# Shaping a nanobody against an Acinetobacter HicB antitoxin

The target is a HicB family antitoxin from an Acinetobacter type II toxin-antitoxin system, or possibly one domain of it.

Target sequence: MSNFIIVAKQSGIEVYYGTRHDKQTILGSLPEWLASLSDGDCLYTEKRAKSLVLLLQSHYQNSDQITDISIQEI

Starting nanobody: EVKLVESGGGLVQPGGSLRLSCAASGFTVEDYAMGWYRQTPGKQRDLVADISDEGYIAYGDSVKGRFTISRDNTKNTVYLQMNSLKPEDTAVYYCARRTLVGNRQTTYWGQGTQVTVSS

Co-folded model of the target and the binder:
Amino acid sequence: MSNFIIVAKQSGIEVYYGTRHDKQTILGSLPEWLASLSDGDCLYTEKRAKSLVLLLQSHYQNSDQITDISIQEI
Amino acid sequence: EVKLVESGGGLVQPGGSLRLSCAASGFTVEDYAMGWYRQTPGKQRDLVADISDEGYIAYGDSVKGRFTISRDNTKNTVYLQMNSLKPEDTAVYYCARRTLVGNRQTTYWGQGTQVTVSS
Repeated sequence: MSNFIIVAKQSGIEVYYGTRHDKQTILGSLPEWLASLSDGDCLYTEKRAKSLVLLLQSHYQNSDQITDISIQEI
Repeated sequence: EVKLVESGGGLVQPGGSLRLSCAASGFTVEDYAMGWYRQTPGKQRDLVADISDEGYIAYGDSVKGRFTISRDNTKNTVYLQMNSLKPEDTAVYYCARRTLVGNRQTTYWGQGTQVTVSS
């Protein structure tokens, strides 16, 4: 069941990791940080969300811009 | 007992190649996020490459296109193929197993292997 989202702070503003709606039909399109859940497909299974959060925390370990990366169940 | 044994480091000339190995015991590598990080004196430990339990891969920007992370589940081993090596790749390279408990990352580090790229 895909009822998890990935949340972070971008310079103090809450953002969500997802694939923009206008890019969902493009093969190989990568997720990005979105200002709103309605801007894309931001839903993940628990397993996928945990896997992605670990990767994202690794990628942004030294970032001042993207912080507090976590999962939330909705 | 969780154990990570790194090998394959050494001295290599610019433009050369090395393959690092991380042999794991006490757990199955394909069930965890595994990665390679590197550190130079006076600097923070930087991502080199990470592979998630579902096979998602990330690379540090400075190594994209030159380094490849992979795993061999039959040998319970994670590899880092390093091609087109540059002097700025000189660092101690660490294997890491990463897990998420709640929203908290927990990392188990190997002891590291030195890579030196020099004429």

Numbering is sequential along each chain, not by an antibody scheme. The site centres on a target helix, with positive K47, R48 and K50 at one end, hydrophobic V53, L54 and L55 in the middle, and polar Q57, S58 and H59 at the other end. Loop residues Q61 and N62 and strand residues S70 and I71 flank it.

The starting nanobody meets the helix with all three binding loops (CDRs) and part of its framework, while CDR3 also reaches the strand. However plausible, the structures and binding effects described here are computed, not measured.

## 1. A33V

Is the A33V mutant worth pursuing for binding?

Prediction: Yes, it is expected to bind better.

In CDR1, alanine rests against target L54 alone. Valine's branched side chain also reaches target S51 and L55, and this wider cover probably outweighs a lost hydrogen bond between binder S52 and target S51. A33V is carried forward.

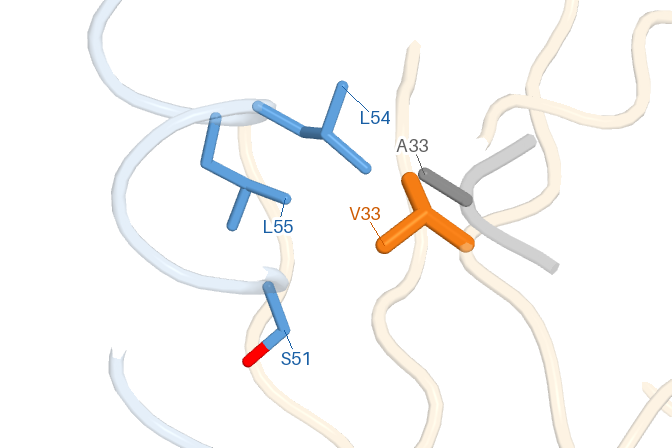
A33V, with the old side chain in gray, the new one in orange and target S51, L54 and L55 in blue. Dashes in these pictures mark polar contacts in a single prediction; the text goes by what most predictions agree on, which may be fewer bonds.

## 2. A58Y

Would dropping A58Y from the panel mean missing a better binder?

Prediction: No, drop it; modelled binding declines.

Binder A58, in CDR2, lies against target L55. With tyrosine, the nanobody cannot be placed reliably, so its new contacts are unknown. The ring may be too large for the space beside the helix.

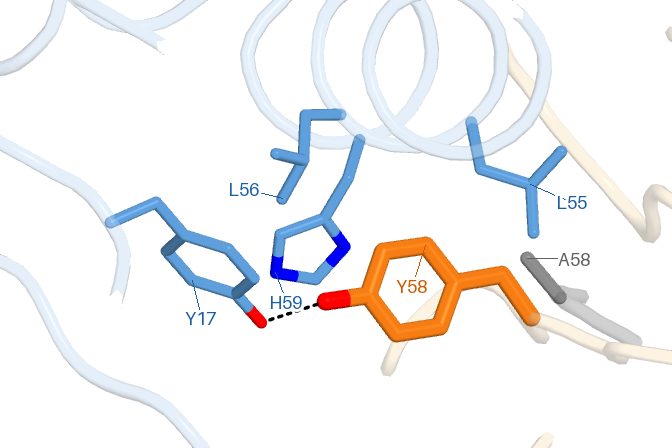
A58Y beside target Y17, L55, L56 and H59.

## 3. R98S+L100E

Is there any binding benefit from R98S+L100E?

Prediction: None. The pair is expected to be a serious liability.

In CDR3, R98 leans on target L54 and hydrogen bonds to its backbone and to target S58. Binder L100 covers target K50, V53 and L54. The mutant has no dependable placement. Shortening one side chain and charging the other could strip cover from this patch, though their effects cannot be separated.

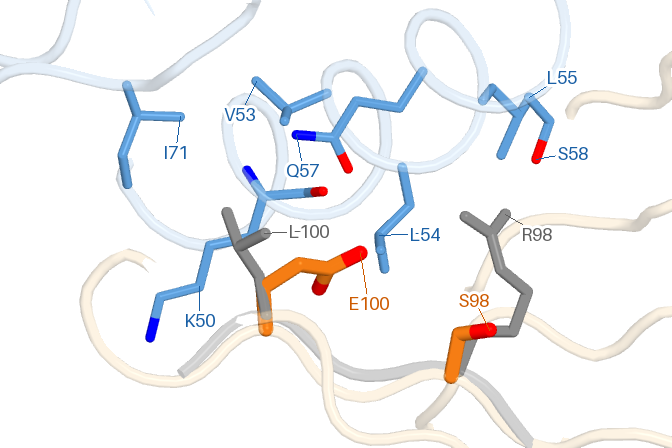
R98S+L100E laid onto the earlier design's pose, near target K50, V53, L54 and S58.

## 4. G102R

Would G102R hurt the binder's grip on the target?

Prediction: No, computed binding holds about steady.

Glycine in CDR3 only grazes target I71, and arginine finds no lasting partner. The added side chain apparently contributes little, and it is not kept.

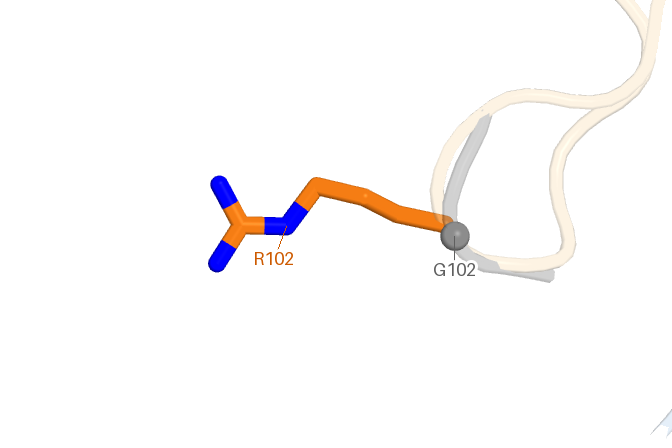
G102R, with no target residue close enough to draw.

## 5. G102F+N103D

Would G102F+N103D be a step backward for this binder?

Prediction: Yes, modelled binding worsens sharply.

Next to the lightly engaged G102, binder N103 sits against target S70 and hydrogen bonds to the backbone of target I71. No trustworthy arrangement emerges for the mutant. Aspartate lacks asparagine's hydrogen bond donor, which may break the link to the strand, but phenylalanine could also disturb the loop.

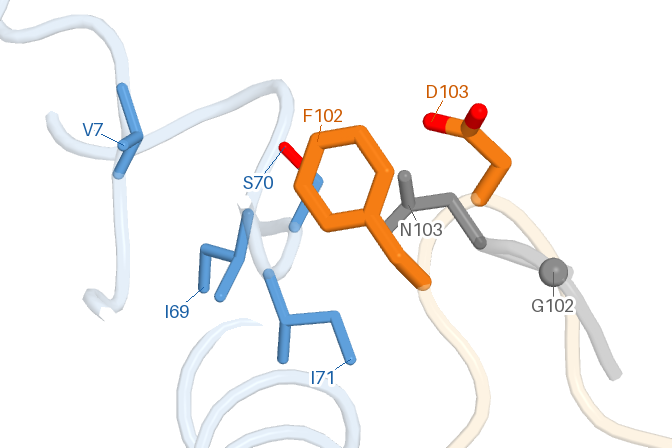
G102F+N103D laid onto the earlier design's pose, near target V7, I69, S70 and I71.

## 6. G102Y+N103V

Is G102Y+N103V worth pursuing for binding?

Prediction: No, it is expected to bind far worse.

Again the complex is too uncertain to read. Valine's side chain cannot reproduce asparagine's hydrogen bond to target I71, and tyrosine puts a ring where flexible glycine sits. Either change, or both, could be responsible.

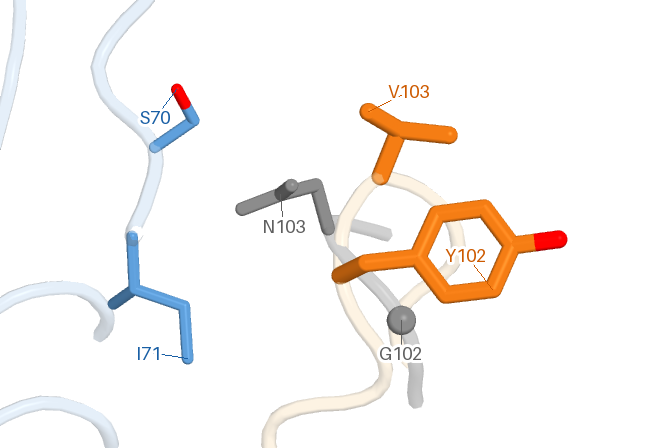
G102Y+N103V laid onto the earlier design's pose, near target S70 and I71.

## 7. N103Q

Would leaving out N103Q mean missing a better binder?

Prediction: No, modelled binding is about the same.

Glutamine keeps the hydrogen bond to the target I71 backbone, although contact with target S70 disappears, as does the bond from binder Y37 to target S58. This suggests that the amide matters more than the exact side chain length. The best design so far still carries only A33V.

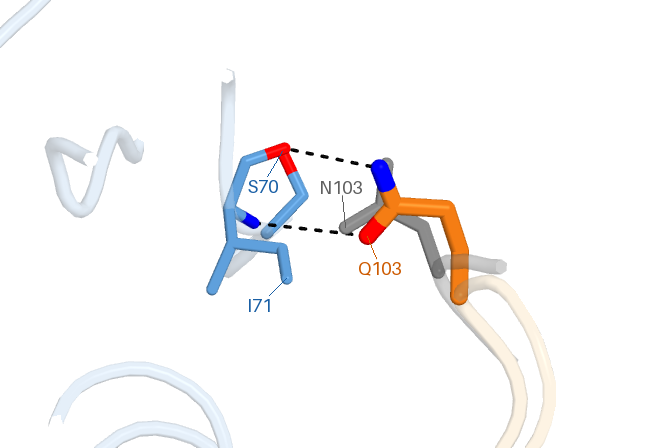
N103Q beside target S70 and I71.

## 8. R98D

Does R98D bring any binding benefit?

Prediction: None. It is a computed liability.

Arginine reaches target L54 and S58, whereas the aspartate mutant cannot be positioned with confidence. A short, negative side chain is probably a poor substitute for arginine's long carbon stem against a leucine.

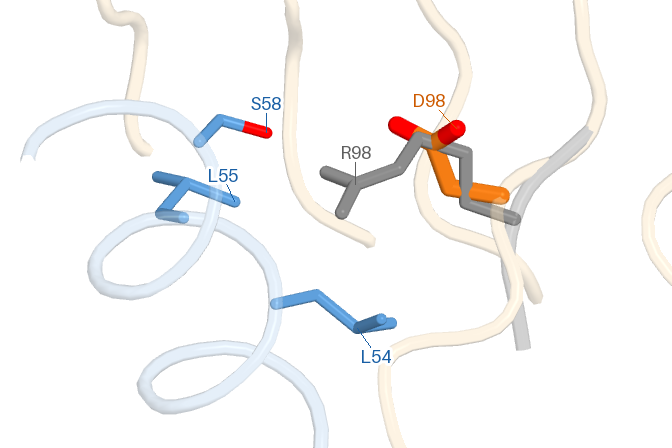
R98D laid onto the earlier design's pose, near target L54, L55 and S58.

## 9. Q105R

Would Q105R hurt the binder's grip?

Prediction: Yes, it is expected to weaken binding greatly.

In CDR3, Q105 just brushes target L54 and Q57. The mutant yields no reliable complex, so contacts cannot explain the loss. One possibility is crowding or repulsion with binder R98, which already lies on target L54.

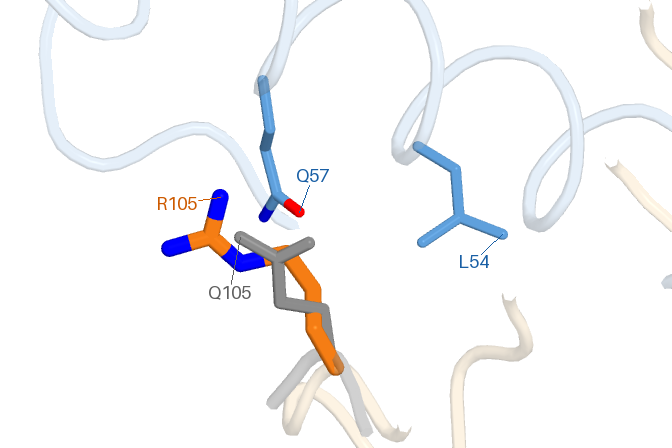
Q105R beside target L54 and Q57.

## 10. Q105H

Would Q105H be a step backward?

Prediction: Yes, computed binding worsens.

Histidine skims target L54 and Q57 just as glutamine does. The contacts do not explain the decline, and glutamine stays.

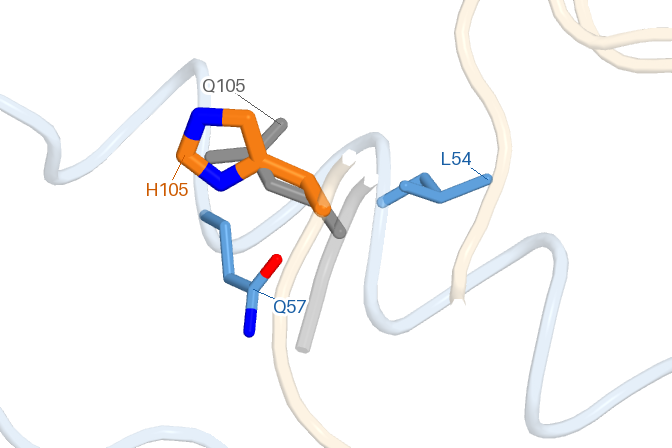
Q105H beside target L54 and Q57.

## 11. A58V

Is the A58V mutant worth pursuing?

Prediction: Yes, it is modelled to bind better.

Valine keeps alanine's contact with target L55 and adds target H59. Elsewhere, binder V33 leaves target L55, binder Y37 loses its bond to target S58, and binder E54 no longer presses against target R48. Given the tyrosine result, this position seems to suit a modest increase in size. A58V joins A33V in the best design so far.

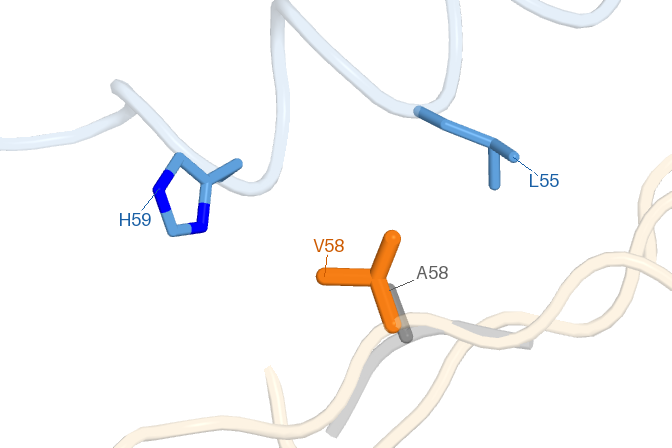
A58V beside target L55 and H59.

## 12. G55R

Would dropping G55R mean missing a better binder?

Prediction: No, drop it; computed binding declines.

Neither glycine nor arginine at this CDR2 position holds on to the target. Binder Y56 gains contact with target L55, but framework R45 and L47 lose their backbone hydrogen bonds to target Q61. The harm may be indirect, through a shift in how the nanobody sits.

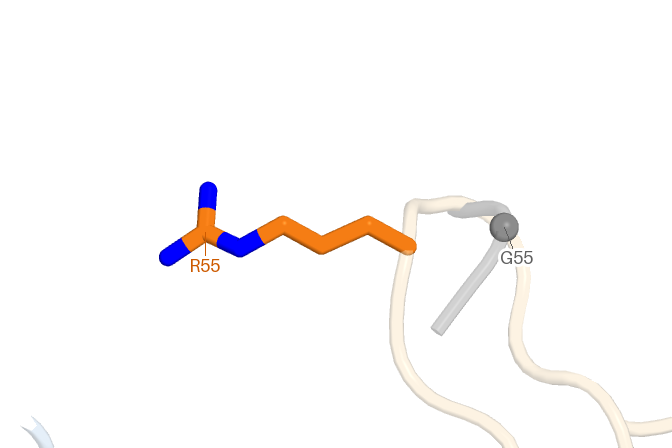
G55R, with no target residue near enough to show.

## 13. Q105R with V58 in place

Is there any binding benefit from Q105R now that the binder carries A58V?

Prediction: None. It remains a modelled liability.

Arginine settles against target L54 and Q57, which glutamine only grazes. Binder Y37 and R98 gain hydrogen bonds to target S58, and binder D53 to target S51, while binder Q44 loses its bond to target N62. The added contacts do not explain the decline; having two arginines beside target L54 may carry a cost.

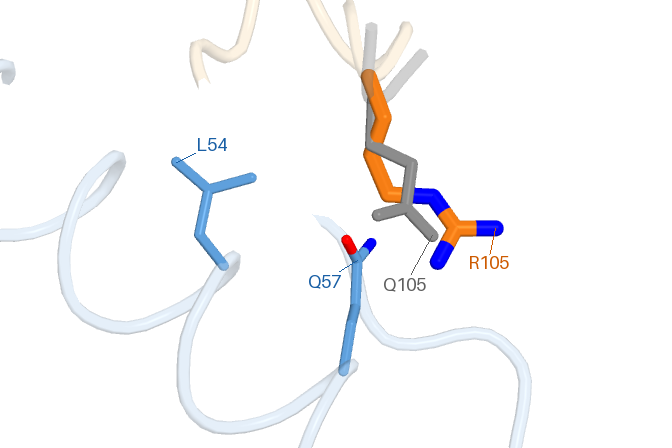
Q105R with target L54 and Q57.

## 14. S52A+G55R

Would S52A+G55R hurt the binder's grip?

Prediction: Yes, it is expected to weaken binding.

In CDR2, alanine touches target L55 as serine does, and R55 again finds no partner. Binder Y56 gains contact with target L52 and L55, and binder R98 bonds to target S58, but the framework's bonds to target Q61 and N62 disappear. Both G55R mutants lose the Q61 bonds, which hints that this edge of the site matters.

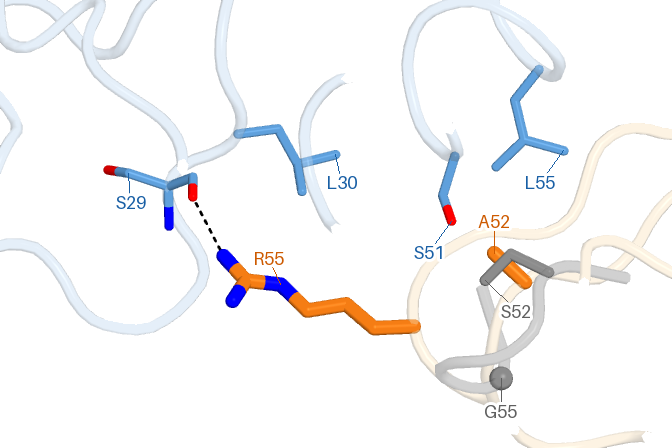
S52A+G55R near target S29, L30, S51 and L55.

## 15. R98L+Q105R

Would R98L+Q105R be a step backward for this binder?

Prediction: No, it is a step forward in computed binding.

Leucine stays against target L54 but gives up arginine's bond to that backbone. Binder R105 takes over the bond, lies along target Q57 and hydrogen bonds to target Q57 and S58, where glutamine makes only faint contact. Binder Y37 and D53 also regain bonds to target S58 and S51, respectively.

Q105R alone fares worse on the same design, so its outcome depends on position 98. Leucine plausibly preserves hydrophobic cover while removing a competing charge, although R98L is not tested alone. Both mutations are carried forward.

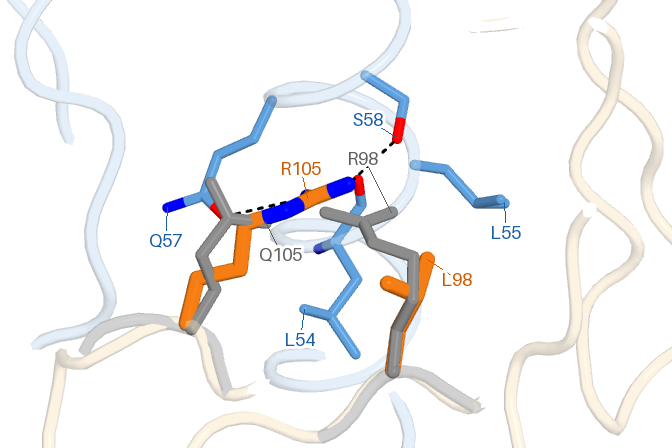
R98L+Q105R beside target L54, L55, Q57 and S58.

## 16. E30S

Would omitting E30S mean missing a better binder?

Prediction: No, it is expected to bind about the same.

Neither glutamate nor serine at this CDR1 position engages the target steadily, so the charge seems to matter little. The binder keeps E30.

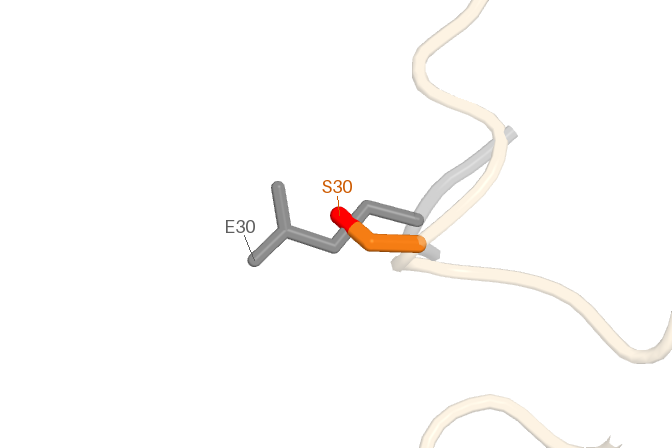
E30S, with no target residue close enough to draw.

## 17. L100W

Is there any binding benefit from L100W?

Prediction: None. It is modelled as a major liability.

Leucine spans the target's helix and strand, touching K50, V53, L54 and I71. Tryptophan keeps the helix contacts and bonds to the target K50 backbone, but loses target I71. Binder N103 also lets go of target S70 and I71. Although binder V33, L47 and Y56 gain helix contacts, the large ring appears to lever CDR3 off the strand.

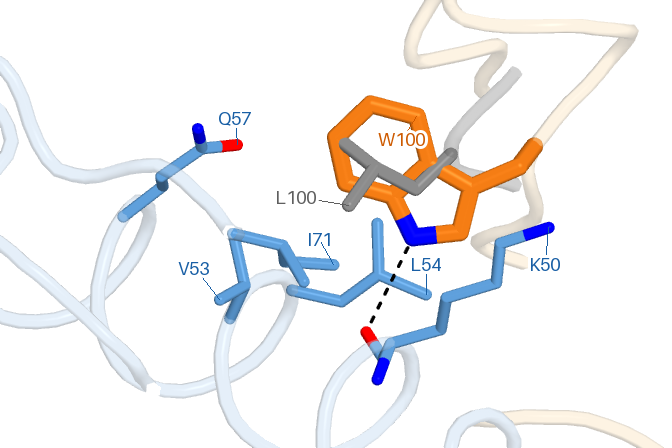
L100W among target K50, V53, L54, Q57 and I71.

## 18. V33S+N103Q

Would V33S+N103Q hurt the binder's grip?

Prediction: Yes, computed binding weakens greatly.

Valine fits against target S51 and L54, which serine hardly reaches. Glutamine retains asparagine's strand contacts, adding packing against target I71 and a backbone hydrogen bond with target Q57. Despite some gains elsewhere, binder D53 loses its salt bridge to target K47, and binder L47 and R105 lose bonds to target Q61 and L54, respectively. Since N103Q alone is neutral in an earlier design, V33S is the likelier cause, though it is not isolated.

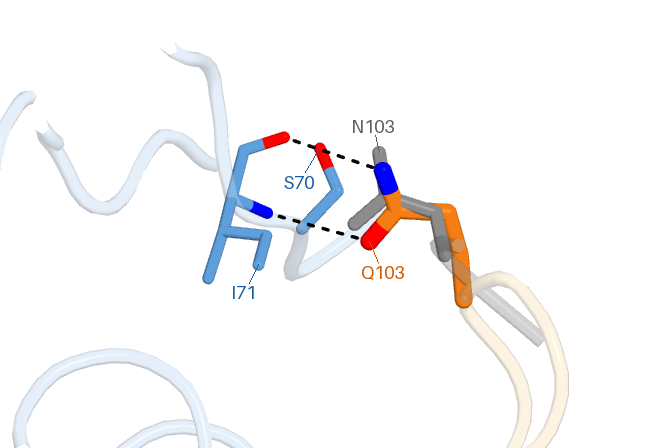
N103Q beside target S70 and I71.

## What this target wants from a binder

The best design overall is mutant 15, carrying A33V+A58V+R98L+Q105R. It is predicted to bind far better than the start, with moderate confidence in its interface.

Final sequence: EVKLVESGGGLVQPGGSLRLSCAASGFTVEDYVMGWYRQTPGKQRDLVADISDEGYIVYGDSVKGRFTISRDNTKNTVYLQMNSLKPEDTAVYYCARLTLVGNRRTTYWGQGTQVTVSS

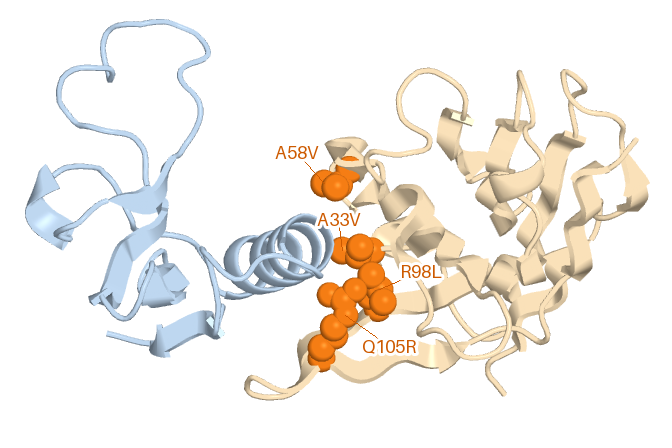
The final complex, with the target pale blue, the binder pale orange and the side chains that differ from the start as orange spheres.

The predictions favor medium-sized aliphatic side chains along the helix: binder V33 and L98 over target L54, binder V58 against target L55 and H59, and binder L100 bridging to the strand.

Around that core, they favor polar partners. Binder R105, when paired with L98, bonds to target Q57, S58 and the L54 backbone, and an amide at binder position 103 holds the target I71 backbone. Binder D53 and E54 form salt bridges with target K47 and R48, while framework Y37, Q44, R45 and L47 hydrogen bond around target S58, Q61 and N62. These acidic and framework positions are never mutated, so their importance is inferred.

The predictions disfavor large rings at binder positions 58 and 100, aspartate at 98, arginine at 55, and arginine or histidine at 105 while R98 remains. Paired mutations also caution against polar replacements at 33 and 100, and against combining an aromatic at 102 with loss of the amide at 103.